An isoleucine on the last helix of the target, a virulence protein from Rhizobiaceae, lay among the aromatic side chains of a nanobody binder. All structures and binding effects described here came from computation rather than measurement.

Target sequence: MTAEVSPPQVSQADTSSRRKSAEKKSRKAAPDIGRPIAKRQKQQVIGKRSEEGKIQVFLSAALPARGISKSFERLCRQYAPAKSLQMILRRALDDYEVLLENGDLDNLPETYTEAVAPEVCGIIQTSRIMPLRLIERARAHFDPLGFESDRAFGRKLASAALAIFFEIQAQHQ

Starting nanobody: QLQLVESGGGLVQAGGSMRLSCAASMNFNFTEMGWHRQAPGKQRELVAKIFLRNTDYADSVKGRFTISRDNTKNTVYLQMNSLKVEDTAVYYCAANLWRYPEWYWGQGTQVTVSS

A model of the two together, with the target as the first chain:
């Protein structure tokens, strides 16, 4: 029906530049670079937006159930399940940063079906350096009352990023 | 496959208002949606687009047109106010699933603004 009117160049070109720019907002807090450990990570200087520091976020995620992600299943032919999910999570978080920068997180999936009997090795743990401003937005969404530990928050963040990645993949086929 | 069905076009007098609708055949939470138009003898141009909470408009329609979406009905709307004769065109709904290159187009709906 719409084949004869498919010069989609305008929107596609514009949105591709948006995807690239979402990951490049570097920031630097000029005065305080030598942060001691955990006691100061919450006191990291939140400077000007262009100089805003980044923080390390600790993340965990469960292996998805069979049938949830063809990409995961294909990667598992060549890599261990934990490595396969880590590779996907990296991409999912790149996408999630775009959503945090530009999006309304309401009505987006935040969980996915996990493997039925998750084994001790079925949970991956990793970390990622992310802009503090985006983490503050994620906290406002997942933990508006401020009761979640950093670890519980990291689980919610990773789960939401993966859920969205899997949902987009499913919509494509 | 994603399908888009426009409705709401027709004849309207200058200064009037009209709302176009575009229903999608599947959930489009992660879809950039937009309206394009093509006036007789002119190239197709973007009118308005929406992705997540971000909207963007052509300069010629800012302040007069509003794009919105209802994800529960998988429908995007274009509210057109203060219509001018130069808004006369075929209006097309367009969609692109985020992260994929495919574009989907509706068949178009005629909007005619008479003086």
């Amino acid at each position: 029906m719409t084949a004869e009117v498919s010069p989609p160049q305008v929107s596609q070109a514009d949105t591709s530049s948006r995807r690239k720019s979402a990951e490049k907002k570097s920031r630097k807090a000029a005065p305080d670079i030598g942060r001691p450990i955990a006691k100061r990570q919450k006191q990291q200087v939140i400077g000007k937006r262009s100089e805003e520091g980044k923080i390390q976020v600790f993340l965990s995620a469960a292996l998805p159930a069979r049938g949830i992600s063809k990409s995961f299943e294909r990667l598992c032919r060549q890599y261990a399940p934990a490595k396969s999910l880590q590779m996907i999570l990296r991409r999912a978080l790149d996408d999630y940063e775009v959503l945090l920068e530009n999006g309304d997180l309401d009505n987006l999936p935040e969980t996915y079906t996990e493997a039925v009997a998750p084994e001790v090795c079925g949970i991956i743990q990793t970390s990622r350096i992310m802009p503090l401003r985006l983490i503050e937005r994620a906290r406002a969404h997942f933990d508006p009352l401020g009761f979640e530990s950093d670890r519980a928050f990291g689980r919610k963040l990773a789960s939401a990023a993966l859920a969205i990645f899997f949902e987009i993949q499913a919509q494509h086929q | 496959q994603l399908q888009l069905v426009e409705s709401g076009g027709g004849l309207v007098q200058a200064g009037g208002s009209m709302r176009l609708s575009c229903a999608a055949s599947m959930n489009f939470n992660f879809t950039e949606m937009g309206w394009h138009r093509q006036a007789p003898g002119k190239q197709r141009e973007l009118v308005a687009k929406i992705f997540l909470r971000n909207t963007d408009y052509a300069d010629s329609v800012k302040g007069r047109f509003t794009i919105s979406r209802d994800n529960t009905k998988n429908t995007v709307y274009l509210q057109m106010n203060s219509l001018k004769v130069e808004d006369t065109a075929v209006y097309y709904c367009a969609a692109n699933l985020w992260r994929y290159p495919e574009w989907y187009w509706g068949q178009g709906t005629q909007v005619t603004v008479s003086s």

Residues were numbered sequentially along each chain, not by an antibody scheme. That isoleucine, target I168, met binder F30 from CDR1 and W98 and Y100 from CDR3, while CDR2 lay against target N102, G103 and D104. Each step altered the template, meaning the best design so far.

## Step 1: T31Y

The predicted verdict on T31Y was a greatly improved binder. In CDR1, threonine had made no steady contact, and tyrosine only grazed target Q171, too little to explain the gain. The pose also shifted: binder R53 reached target N102, while binder F30 and R99 lost their packing against target P109 and D95, respectively. The variant became the template.

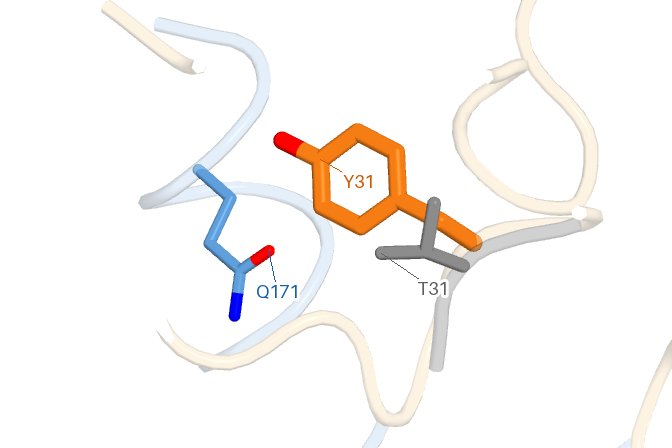
T31Y beside target Q171, with the old side chain gray, the new one orange and the target blue. Each close-up shows one of several predicted models, with close polar atoms joined by dashes; the text goes by what most predictions agree on, which may be fewer bonds.

## Step 2: L52Y+R53K

L52Y+R53K was evaluated for binding, and the computed call was favorable. In CDR2, position 52 kept target L99 and N102 but lost G103; position 53 still touched target N102 but lost their backbone hydrogen bond. As the binder moved, its F30 regained target P109, its F51 met target L99, and its Y31 hydrogen-bonded to target Q171. The benefit may therefore have been indirect. Both changes were kept.

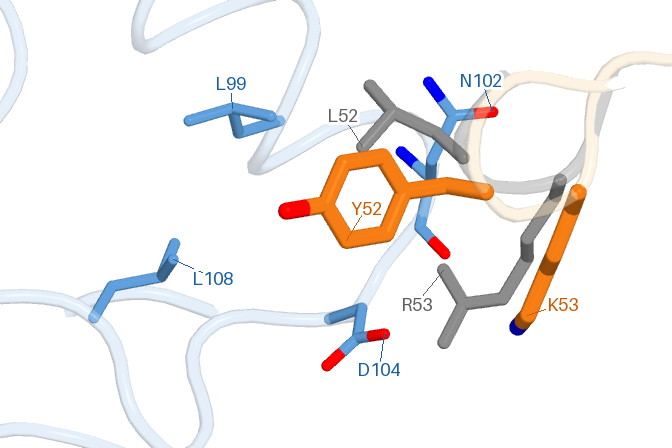
L52Y+R53K with target L99, N102, D104 and L108.

## Step 3: N29Y+Y52L

Under N29Y+Y52L, predicted affinity moved upward. Like asparagine, the CDR1 tyrosine rested on target L108, but it added a hydrogen bond to the backbone of target D104. The restored leucine recovered target G103. These gains may have outweighed lost contacts with target P109, E167 and Q171 in the shifted pose, though neither change could be credited alone. Both entered the template.

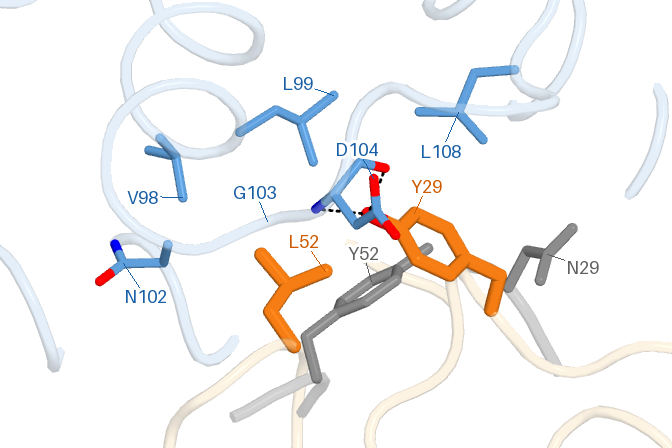
N29Y+Y52L with target L99, N102, G103, D104 and L108.

## Step 4: W98F

W98F left modelled affinity about unchanged. The CDR3 tryptophan had spanned target D95, V98, L99 and I168; phenylalanine, in an adjusted pose, reached only D95 and V98. A smaller aromatic ring apparently sufficed, but the template kept tryptophan.

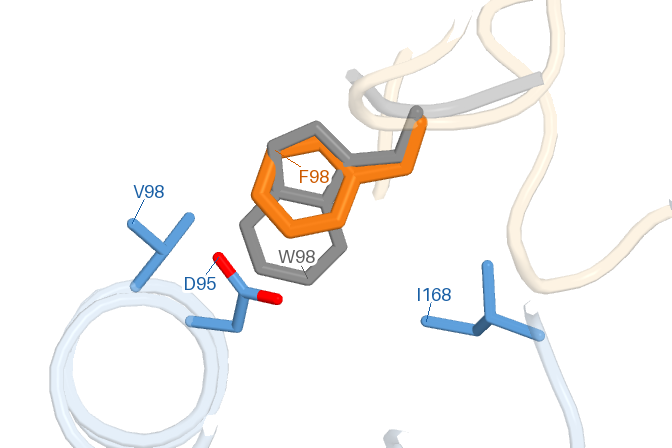
W98F with target D95, V98 and I168.

## Step 5: R99G

Relative to the template, R99G was predicted to bind about the same. The CDR3 arginine had touched target F165 and formed a salt bridge with target D95, but also lay near positively charged target R91. Glycine made no steady contact, and the pose shifted. Lost attraction and relieved repulsion may have cancelled. Arginine stayed.

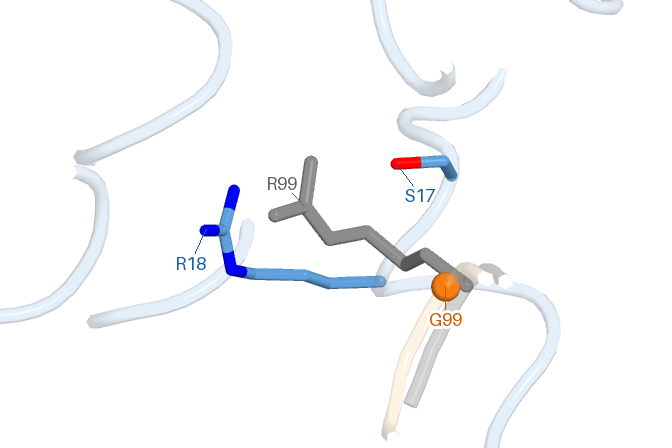
R99G with target S17 and R18.

## Step 6: Y29R+N96S

The computed verdict on Y29R+N96S was an impaired binder. Arginine kept tyrosine's contact with target L108 but not its hydrogen bond to target D104. Position 96 in CDR3 engaged the target in neither form, and the shifted pose brought binder F30 against target E167. The missing bond was a plausible cause, although serine could have affected loop shape. The pair was dropped.

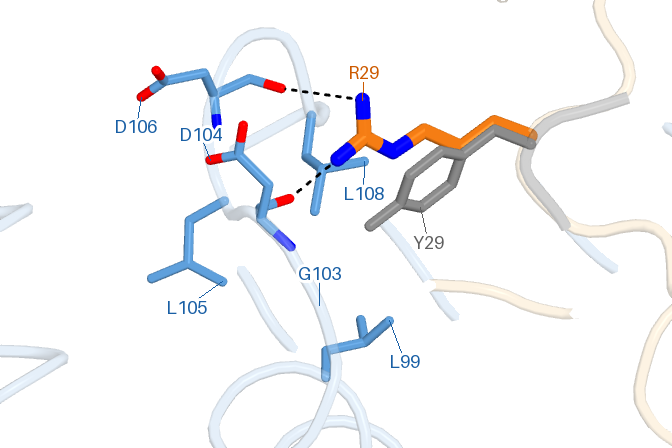
Y29R with target L99, G103, D104 and L108.

## Step 7: Y29F+R99W

For Y29F+R99W, the predicted effect on binding was strongly unfavorable, and no reliable pose emerged. Phenylalanine lacked the hydroxyl that presumably bonded to target D104, while tryptophan replaced the salt bridge to target D95 with a bulky ring. Either might have contributed, and neither was kept.

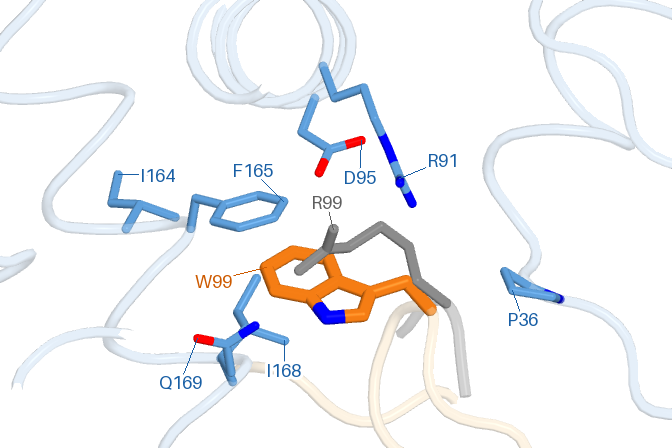
R99W, overlaid on the template's pose, with target R91, D95, F165 and I168.

## Step 8: R99I+Y100R

Under R99I+Y100R, expected affinity fell steeply, and the binder could not be placed with confidence. In the template, Y100 of CDR3 had covered target I168 and H172. Since binder R99 had seemed dispensable, exchanging that ring for a charge was the likelier cause, though isoleucine was not tested alone. The template stood.

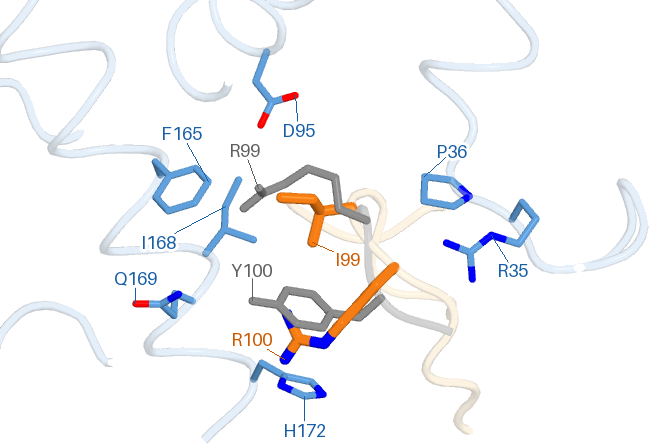
R99I+Y100R, overlaid on the template's pose, with target D95, F165, I168 and H172.

## Step 9: N54L+Y100S

N54L+Y100S sharply lowered predicted affinity and was set aside. In CDR2, leucine settled against target N102, which asparagine had only brushed. Serine, however, lost target I168 and scarcely reached H172, and in the altered pose binder E102 lost its hydrogen bond to that histidine. These losses again suggested a need for the ring at position 100.

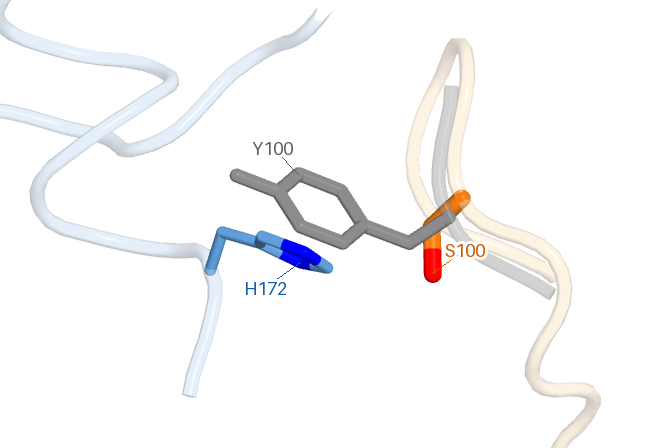
Y100S with target H172.

## Step 10: W98K+R99L

Compared with the template, W98K+R99L was expected to bind far worse, and its pose was uncertain. Leucine could not form the salt bridge to target D95, and lysine put a charge where tryptophan had met the nonpolar target residues V98, L99 and I168. Given steps 4 and 5, losing the aromatic ring seemed the more probable fault. Both changes were discarded.

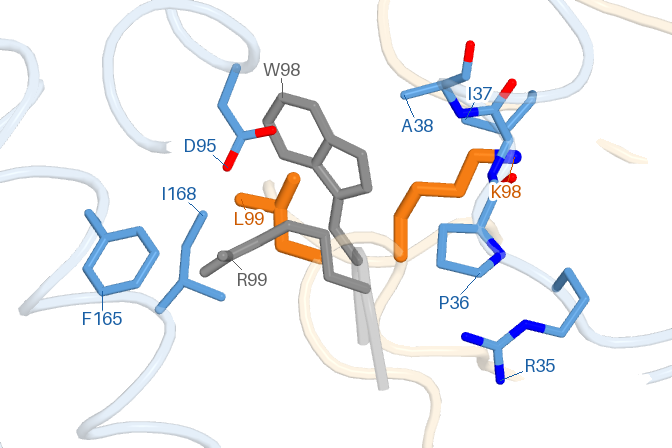
W98K+R99L, overlaid on the template's pose, with target R35, D95, F165 and I168.

## Step 11: W103M

W103M was computed to give an equivalent binder. This CDR3 tryptophan had contacted target Q12 in the starting design, but had no steady partner in the template. Methionine found none either, which probably explained the tie. Tryptophan was retained.

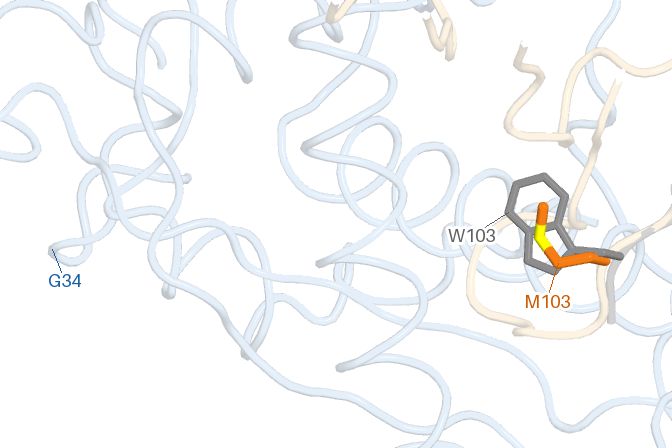
W103M with target G34.

## Step 12: Y31E+K53G

The modelled call on Y31E+K53G was strongly unfavorable, with no dependable pose. Binder Y31 had only skimmed target Q171, yet its introduction had helped greatly in step 1. Binder K53 had leaned on target N102 and shared a backbone hydrogen bond with it, an arrangement that flexible glycine might have loosened. The effects could not be separated, and the pair was rejected.

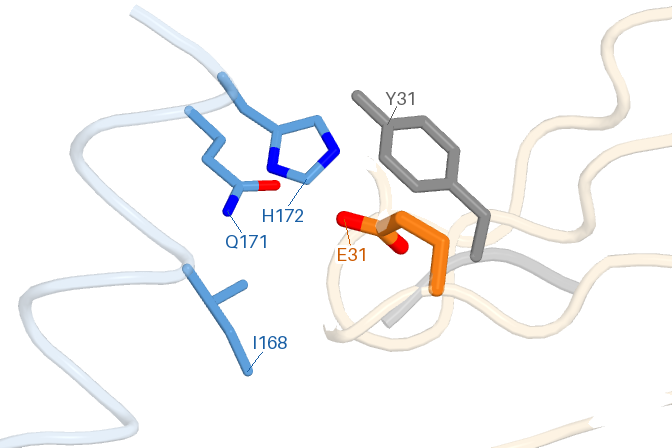
Y31E with target I168, Q171 and H172.

## Step 13: E32D+L97W

With E32D+L97W, computed affinity dropped sharply, and the pose was unresolved. Binder E32 in CDR1 had lacked steady contacts, whereas L97 in CDR3 had nestled against target I168, Q171 and H172. Tryptophan may have been too large there, although aspartate could also have mattered. Neither change was adopted.

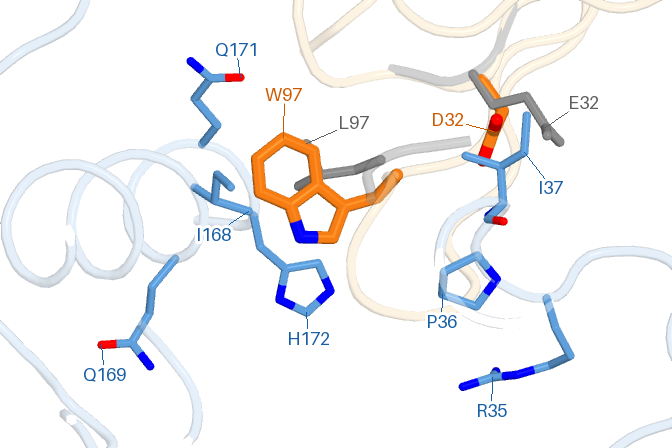
E32D+L97W, overlaid on the template's pose, with target I168, Q169, Q171 and H172.

## Step 14: Y100T+E102T

Y100T+E102T greatly reduced modelled affinity and was not carried forward. In the shifted CDR3, T100 still touched target H172 but lost target I168, while T102 preserved glutamate's hydrogen bond to the histidine. Reduced cover over the isoleucine was thus the most visible explanation.

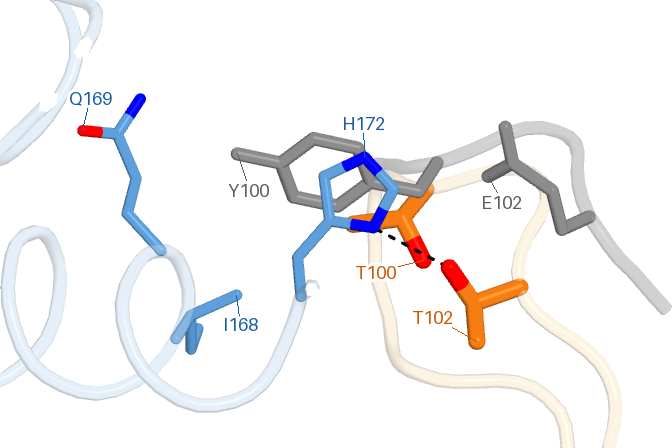
Y100T+E102T with target I168, Q169 and H172.

## Step 15: E102R

Against the template, E102R was predicted to bind worse. The CDR3 glutamate had hydrogen-bonded to target H172; arginine bonded to that residue's backbone, and the pose moved. A longer, positive side chain apparently suited this end of the helix less well, so glutamate remained.

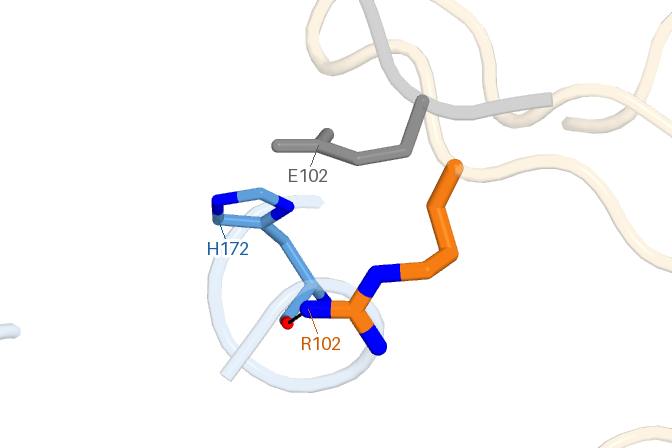
E102R with target H172.

## Step 16: F30Y+Y100R

The predicted verdict on F30Y+Y100R was a severely impaired binder, without a trustworthy pose. Binder F30 in CDR1 had sat among target L108, I164 and I168, where burying a hydroxyl could have been costly. Y100R, however, also removed the ring over target I168 and H172, so the effect of F30Y remained unknown. The template was unchanged.

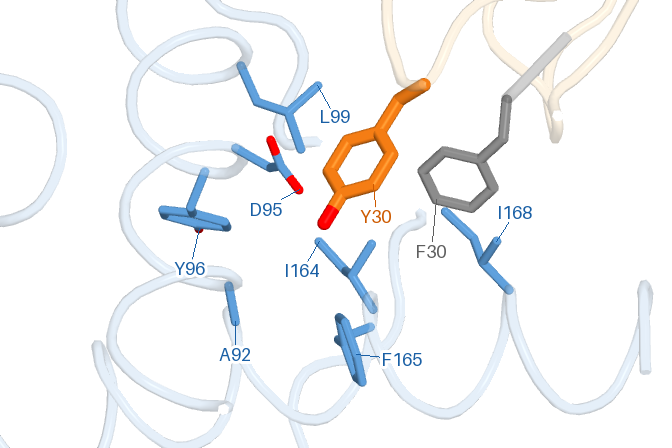
F30Y with target L99, I164, F165 and I168.

## The resulting design

The best design was that of step 3. It carried N29Y+T31Y+R53K and was predicted to bind far better than the start.

Final nanobody: QLQLVESGGGLVQAGGSMRLSCAASMNFYFYEMGWHRQAPGKQRELVAKIFLKNTDYADSVKGRFTISRDNTKNTVYLQMNSLKVEDTAVYYCAANLWRYPEWYWGQGTQVTVSS

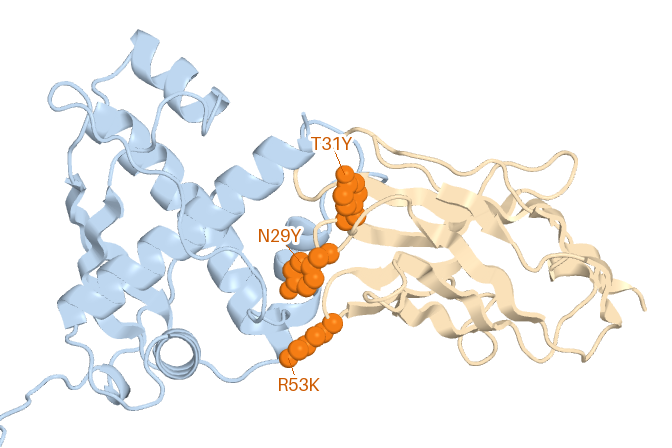
The final complex, with the target pale blue, the binder pale orange and side chains differing from the start as orange spheres.

The predictions favored nonpolar cover around target I168, supplied by binder F30, L97, Y100 and an aromatic ring at 98. Beside this patch, they favored binder Y29 bonded to the backbone of target D104, with binder L52 and K53 against target N102. Tyrosine was preferred to threonine at binder position 31 despite its slight contact, and glutamate to arginine at 102. Binder positions 99 and 103 tolerated glycine and methionine, respectively.

The changes to avoid, judged only from pairs, were small polar or positive residues at binder position 100, lysine at 98, extra bulk at 97, and removal of the tyrosines at 29 and 31.